Student: The target is ketohydroxyglutarate aldolase from Arthrobacter: MNFTVTVQDSHRSEIQDVAERLRARGLEVDRVLEAVGMITGSAPEDRQAELEAVDGVSSVDGEVRFLLPPPDSDIQ

The starting antibody Fv is: VH: EVQLLESGGGLVQPGGSLRLSCAASGFAFRFNRMSWVRQAPGKGLEWVSAIRGYDGKTYYADSVKGRFTISRDNSKNTLYLQMNSLRAEDTAVYYCAKFEDDSAYWGQGTLVTVSS VL: DIQMTQSPSSLSASVGDRVTITCRASQSIRDYLNWYQQKPGKAPKLLIYAASTLLSGVPSRFSGSGSGTDFTLTISSLQPEDFATYYCQQNPNKEPLTFGQGTKVEIK

Predicted structure:
Amino acid sequence: MNFTVTVQDSHRSEIQDVAERLRARGLEVDRVLEAVGMITGSAPEDRQAELEAVDGVSSVDGEVRFLLPPPDSDIQ
Amino acid sequence: EVQLLESGGGLVQPGGSLRLSCAASGFAFRFNRMSWVRQAPGKGLEWVSAIRGYDGKTYYADSVKGRFTISRDNSKNTLYLQMNSLRAEDTAVYYCAKFEDDSAYWGQGTLVTVSS
Amino acid sequence: DIQMTQSPSSLSASVGDRVTITCRASQSIRDYLNWYQQKPGKAPKLLIYAASTLLSGVPSRFSGSGSGTDFTLTISSLQPEDFATYYCQQNPNKEPLTFGQGTKVEIK
């Protein structure tokens, strides 16, 4: 499963340290986006809670494969 | 702010050796991938070498394999390029670079001239 | 090693022209491609990453497209400050790191 990890602002200048902590928890890092404070990668779905617990992580979001808006949107 | 400052360039004879240094500041150096890129006068950019941060794995362009060695000293926040068996075609400005997926930082470069 | 081939090697253009530069990788690199601008006496400046994503502060007249092996940098209306040499680069976080040979954009 692909994850997008948002790094805490306080840790952005050490984003590679955060990436290393995520690797130790099983994240296969794909991109380290220093300018926007994000790390992307893949791991088993059941790892999400462990990744969220990593020091320097603000949030972890799973990959959204479809770009279409939810069907509840009625723009009449 | 990220700062990279190369030093150690100069004039050297063919077959000689030279060590370049790159002093880094403004980021947590230890786990950052660091690279050397060179540009011969009037020519394009040529990647030379990289050292990966998390496992220290090194990579070299075919043109420099066996002659150049990249290394780092994390206690000094310094990247090195040891250049041995220098040839005239190694004449270039050598840049130290920090590449991320969405950003790139370069030093000012240091000139290496290989000439008899 | 992955070879990056740019075309053309140089071009002459006037202010206001649409400029197109192509880059071909010798094997698929997905969207792991960056574009740089370099002016004389300066280090290169990153314009575009992930084939098509502009860095903050890069003018919207710059655009990138492509994936796999064929990539394009477009300047929709050339400005005086855009006369420079442009390089494509395979994403530096995937080995090997390689640059195209460059495209010099000159004033006509």
């Amino acid at each position: 499963m692909n994850f997008t990890v948002t790094v805490q602002d306080s840790h952005r200048s050490e984003i590679q340290d955060v990436a290393e902590r995520l690797r130790a928890r099983g994240l296969e890092v794909d991109r380290v986006l220093e300018a926007v404070g994000m790390i992307t990668g893949s791991a088993p779905e059941d790892r999400q809670a462990e990744l969220e617990a990593v020091d320097g992580v603000s949030s972890v979001d799973g990959e959204v494969r479809f770009l279409l808006p939810p069907p509840d949107s009625d723009i009449q | 702010e990220v700062q990279l400052l190369e030093s150690g360039g100069g004039l050297v004879q063919p077959g000689g050796s030279l060590r370049l240094s790159c002093a880094a500041s403004g980021f947590a150096f230890r786990f950052n991938r660091m690279s050397w890129v060179r540009q011969a006068p009037g020519k394009g950019l040529e990647w030379v070498s990289a050292i990966r941060g998390y496992d220290g794995k090194t990579y070299y362009a075919d043109s420099v394999k066996g002659r150049f060695t990249i290394s780092r000293d994390n206690s000094k926040n310094t990247l090195y390029l040891q250049m041995n068996s220098l040839r005239a075609e190694d004449t270039a400005v050598y840049y130290c670079a920090k590449f991320e997926d969405d950003s790139a930082y370069w030093g000012q470069g240091t000139l290496v001239t290989v000439s008899s | 090693d992955i070879q990056m081939t740019q075309s053309p090697s140089s071009l002459s253009a006037s202010v206001g022209d649409r400029v197109t530069i192509t880059c071909r990788a010798s094997q698929s690199i997905r969207d792991y491609l960056n574009w740089y601008q370099q002016k004389p006496g300066k280090a290169p400046k990153l314009l575009i990453y992930a084939a098509s994503t502009l860095l903050s502060g890069v003018p919207s007249r710059f655009s990138g497209s492509g994936s796999g092996t064929d990539f394009t940098l477009t300047i929709s209306s050339l400005q005086p400050e855009d006369f420079a040499t442009y390089y494509c680069q395979q994403n530096p976080n995937k080995e090997p790191l390689t640059f195209g040979q460059g495209t010099k954009v000159e004033i006509k």

Where does it sit?

Tutor: Across helical Q16, D17, E20 and R23, strand residues D30 to L33, and loop residues S13, E14 and E34 to V36. Target residues go unprefixed, while H: and L: mark the binder's heavy and light chains, each numbered sequentially. Every structure and binding effect here comes from computation, not laboratory measurement.

Student: Does H:D102K with L:Y49F favour binding or disfavour it?

Tutor: It strongly disfavours predicted binding, leaving no reliable pose. H:D102, in CDR-H3, hydrogen-bonds to the backbone of E34, A35 and V36, while framework L:Y49 rests against L33. Lysine probably cannot replace a carboxylate that accepts backbone hydrogen bonds.

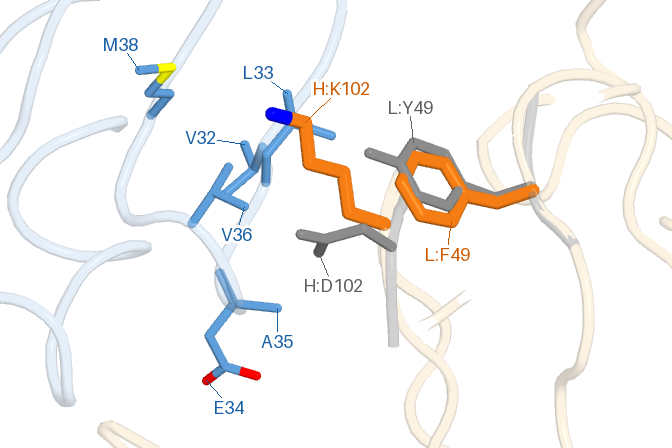
H:D102K and L:Y49F overlaid near V32 to V36, with old side chains gray, new ones orange and target residues blue. In every panel, a dashed line is a polar contact in that particular model; the discussion ignores those that don't recur across predictions.

Student: Quick check on H:F31Y, L:D31F and L:Y32S: gain, loss, or wash?

Tutor: A large predicted loss, with the pose uncertain. H:F31 in CDR-H1 lies against Q16, D17 and E20. In CDR-L1, L:D31 salt-bridges R31, and L:Y32 contacts D30 and R31. Removing both a charge and a ring beside R31 may be costly.

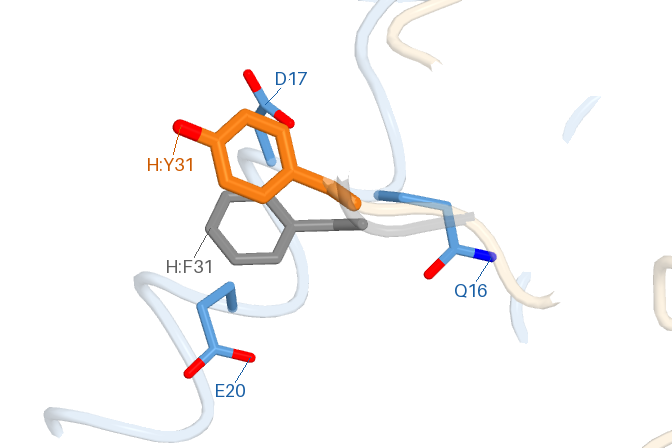
H:F31Y overlaid beside Q16, D17 and E20.

Student: Do H:D101Q, H:D102E and L:Y32N do anything to binding?

Tutor: Yes, they weaken modelled binding sharply, and no dependable pose emerges. H:D101 normally touches R31 and hydrogen-bonds to V32's backbone. Glutamate keeps the charge at H:102 but may reach too far, though the other mutations could be responsible.

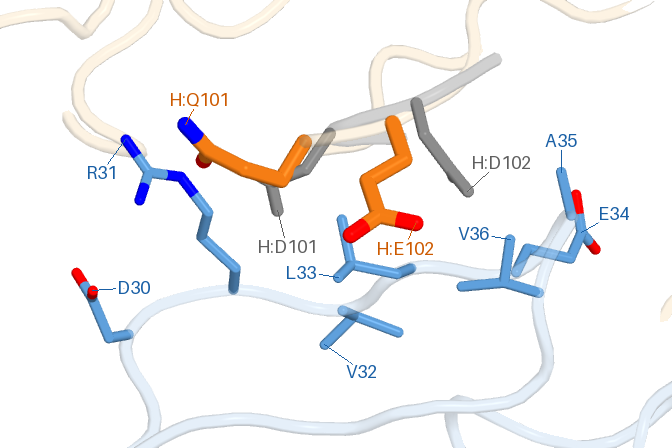
H:D101Q and H:D102E overlaid along D30 to V36.

Student: H:A28Q, H:D101G and L:A50Q: good idea or bad for binding?

Tutor: Predicted affinity drops steeply, without a settled pose. H:A28 in CDR-H1 meets S13 and E14, and L:A50 in CDR-L2 grazes R31. Glutamines might crowd both spots, while glycine removes H:D101's side chain and could loosen the loop.

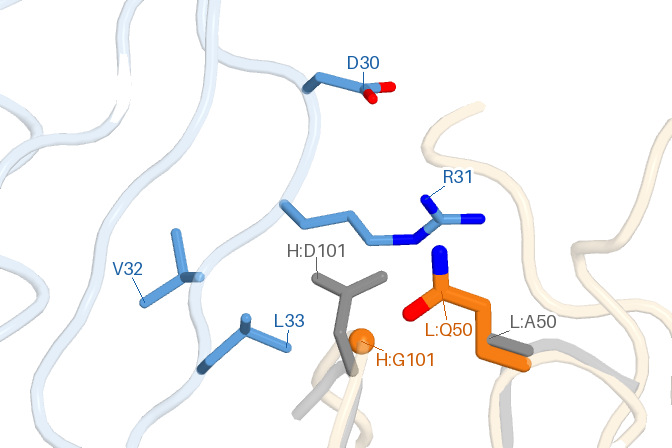
H:D101G and L:A50Q overlaid near D30 to L33.

Student: What is the impact of H:A28S with L:Y32F?

Tutor: Predicted binding strength increases, making this the running best. H:S28 keeps the backbone bond to S13 and contact with E14, and adds a hydrogen bond to D17. L:F32 gives up its bond to D30 but still leans on R31. Either mutation could supply the gain.

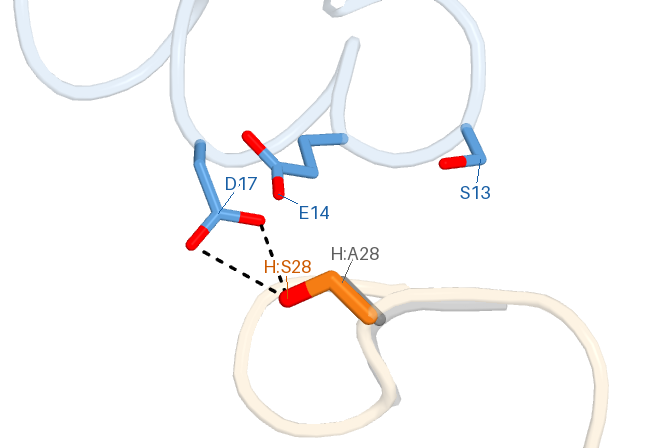
H:A28S beside S13, E14 and D17.

Student: Does H:E100S favour binding or disfavour it?

Tutor: It favours predicted binding and carries forward. H:E100 in CDR-H3 hydrogen-bonds to Q16 but puts negative charge near E34. Serine still touches E34, and relief from repulsion apparently outweighs losing the Q16 bond and neighbouring bonds to V32, E34 and V36.

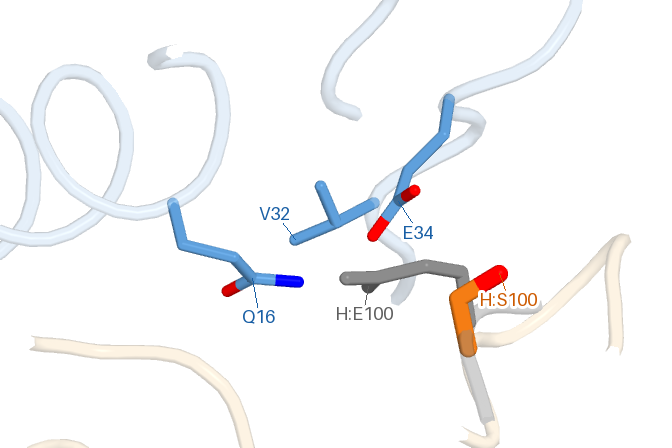
H:E100S among Q16, V32 and E34.

Student: H:Y54R, L:P92Y and L:P96A: gain, loss, or wash?

Tutor: A predicted gain, so all three join the running best. In CDR-H2, H:Y54 only brushes E20 and R23. Arginine settles against E20, plausibly attracted despite R23's like charge. Neither CDR-L3 position holds a steady contact. The CDR-H3 bonds to V32 and V36 return, while L:N93 loses one to D30.

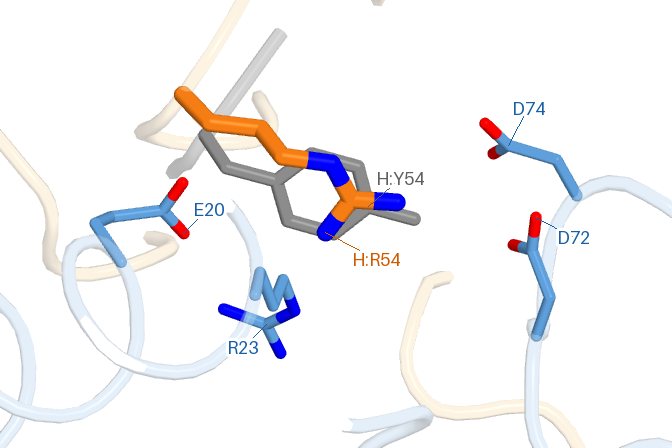
H:Y54R near E20 and R23, with the old binder overlaid on the new pose.

Student: Does H:F27Y do anything to binding?

Tutor: Not really, it is predicted to be neutral and is not kept. Either ring at this CDR-H1 position just skims S13, although H:S103 regains a hydrogen bond to E34.

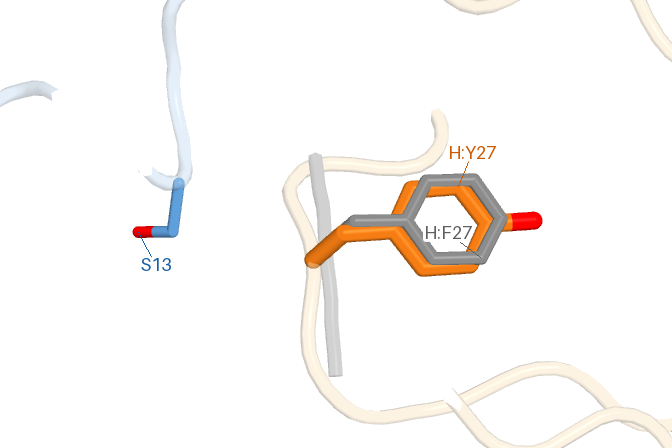
H:F27Y next to S13.

Student: Is L:R30L a good idea for binding?

Tutor: Predicted binding drops. L:R30 in CDR-L1 salt-bridges the target's D30, while leucine finds no lasting contact. That pairing seems worth the nearby positive charge of R31.

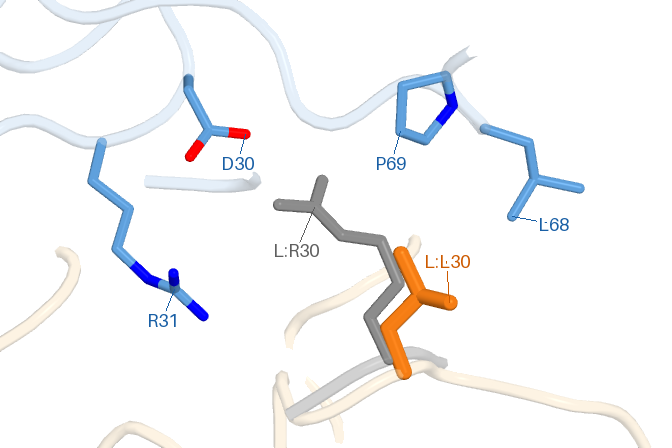
L:R30L near the target's D30 and R31.

Student: Identify the impact of H:R54L, H:K98R and H:D102I.

Tutor: Computed binding strength decreases greatly, and the pose becomes unreliable. Isoleucine's side chain cannot make H:D102's hydrogen bonds, leucine removes the charge beside E20, and arginine may disturb H:K98's salt bridge from CDR-H3 to E34. Their separate effects are unknown.

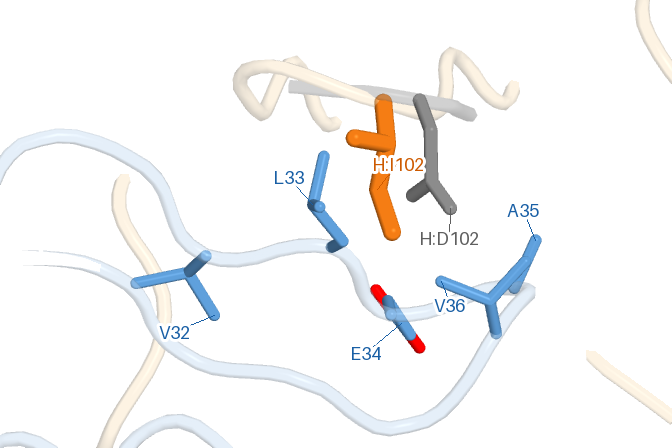
H:D102I overlaid along V32 to V36.

Student: Does restoring both tyrosines, H:R54Y and L:F32Y, favour binding?

Tutor: It strongly disfavours predicted binding. H:Y54 still contacts E20, now without a charge, L:Y32 recovers its bond to D30, and H:D102 loses its bond to V36. These modest changes do not explain so large a fall.

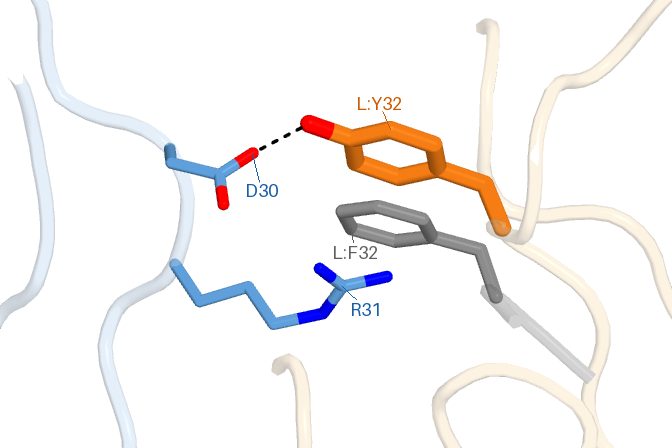
L:F32Y beside D30 and R31.

Student: Quick check on H:S28T, H:S100E and L:A96S: gain, loss, or wash?

Tutor: A predicted loss. H:T28 touches E14 and D17 but lacks serine's hydrogen bonds to S13 and D17. H:E100 recovers its Q16 bond, along with the like charge near E34. L:S96 makes no steady contact.

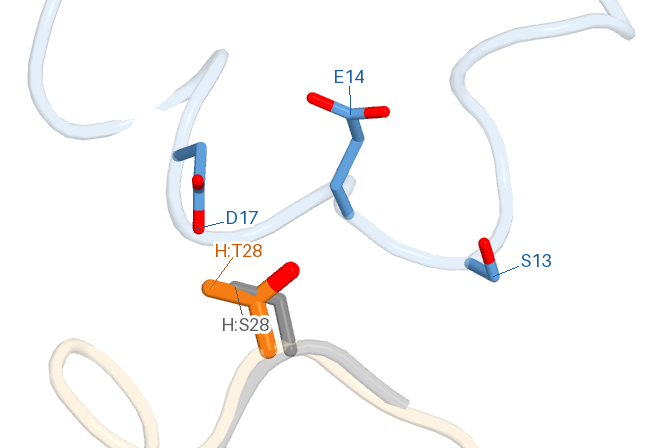
H:S28T near S13, E14 and D17.

Student: Do H:R52Q and L:Y92F do anything?

Tutor: Not really, predicted binding holds steady, so the running best stays. Neither position, in CDR-H2 and CDR-L3 respectively, engages the target consistently. Salt bridges appear from H:R30 to D17 and H:R54 to E20, without evident benefit.

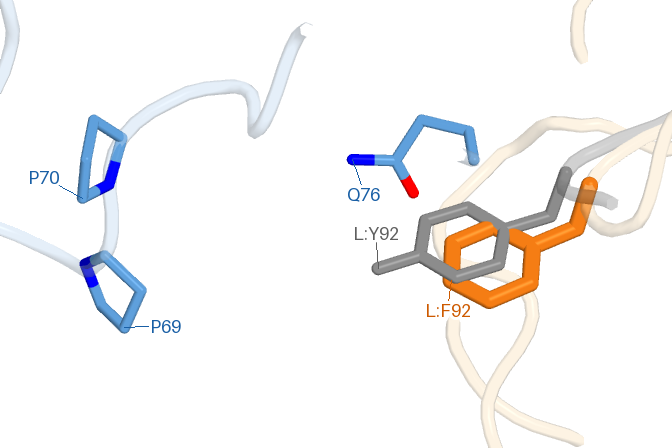
L:Y92F with P69, P70 and Q76.

Student: H:S28T and L:A96S on their own: good idea or bad?

Tutor: Predicted affinity falls, even with H:S100 retained. The pose shifts, and H:T28 only grazes S13, E14 and D17. Threonine's branching may spoil the fit, though an indirect effect of L:S96, again without stable contact, remains possible.

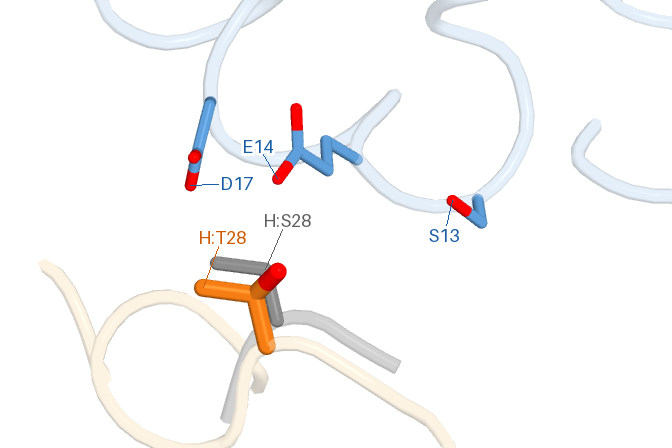
H:S28T with S13, E14 and D17.

Student: What is the impact of H:S28W with H:D101Q?

Tutor: Predicted binding strength decreases drastically, with no trustworthy pose. Tryptophan may be too bulky where serine bonds to D17, and glutamine lengthens and neutralises the side chain beside R31 and V32.

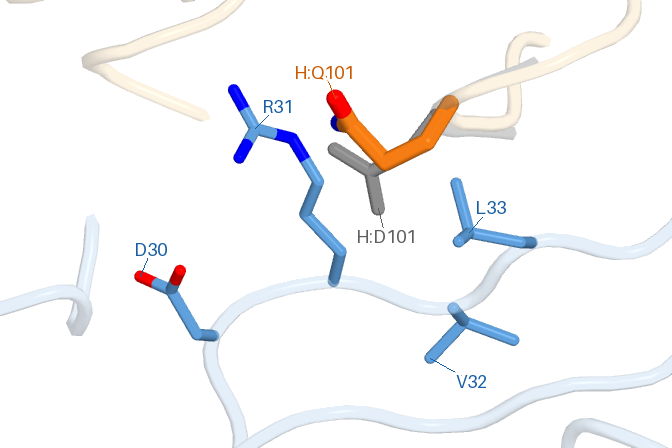
H:D101Q overlaid near D30 to L33.

Student: Does H:D101N favour binding or disfavour it?

Tutor: It disfavours predicted binding. Asparagine still touches R31 and bonds to V32's backbone, but the backbone-to-backbone bond goes. Since the shapes are so similar, aspartate's charge near R31 probably matters.

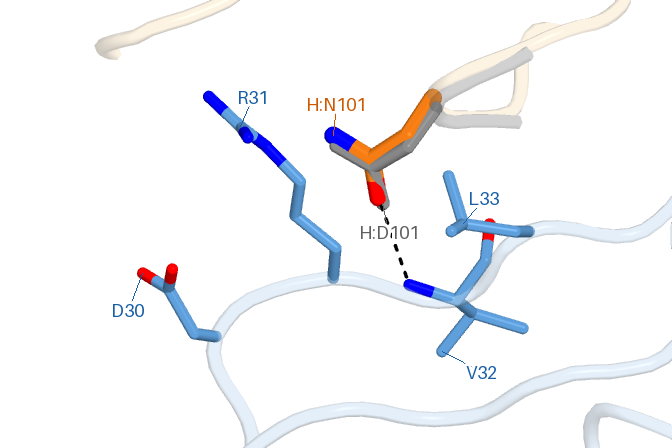
H:D101N along D30 to L33.

Student: Which design comes out best overall?

Tutor: The one from step seven, carrying H:A28S, H:Y54R, H:E100S, L:Y32F, L:P92Y and L:P96A. It is predicted to bind far better than the start, with moderate confidence in its interface: VH: EVQLLESGGGLVQPGGSLRLSCAASGFSFRFNRMSWVRQAPGKGLEWVSAIRGRDGKTYYADSVKGRFTISRDNSKNTLYLQMNSLRAEDTAVYYCAKFSDDSAYWGQGTLVTVSS VL: DIQMTQSPSSLSASVGDRVTITCRASQSIRDFLNWYQQKPGKAPKLLIYAASTLLSGVPSRFSGSGSGTDFTLTISSLQPEDFATYYCQQNYNKEALTFGQGTKVEIK

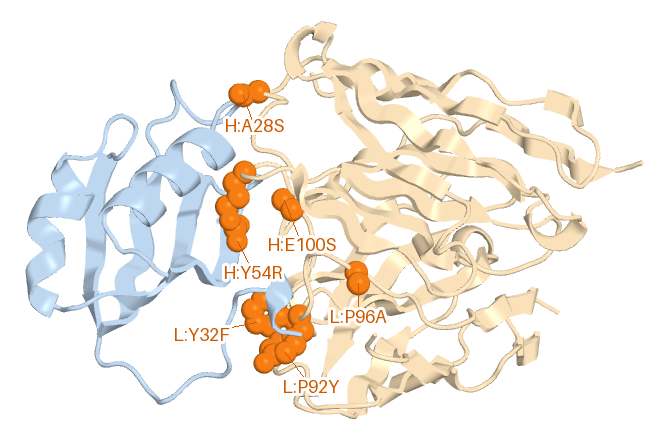
The final complex, target pale blue and binder pale orange, with side chains that differ from the start as orange spheres.

Student: So what does this target want?

Tutor: The predictions favour short acidic side chains along R31 to V36: H:D101 beside R31 and V32, and H:D102 bonding to the backbone beyond. Single mutations support H:D101, arginine at L:30 facing D30, and a small neutral residue at H:100 near E34.

Evidence elsewhere comes from combined mutations. It favours keeping H:D102, serine at H:28 for D17, arginine at H:54 for E20, and phenylalanine at L:32 against R31. H:F31 on the helix and the salt bridges from H:K98 to E34 and L:D31 to R31 persist in the best design.

The predictions argue against negative charge at H:100, branching or bulk at H:28, replacing either of those CDR-H3 aspartates, and assuming that an extra hydrogen bond means tighter binding.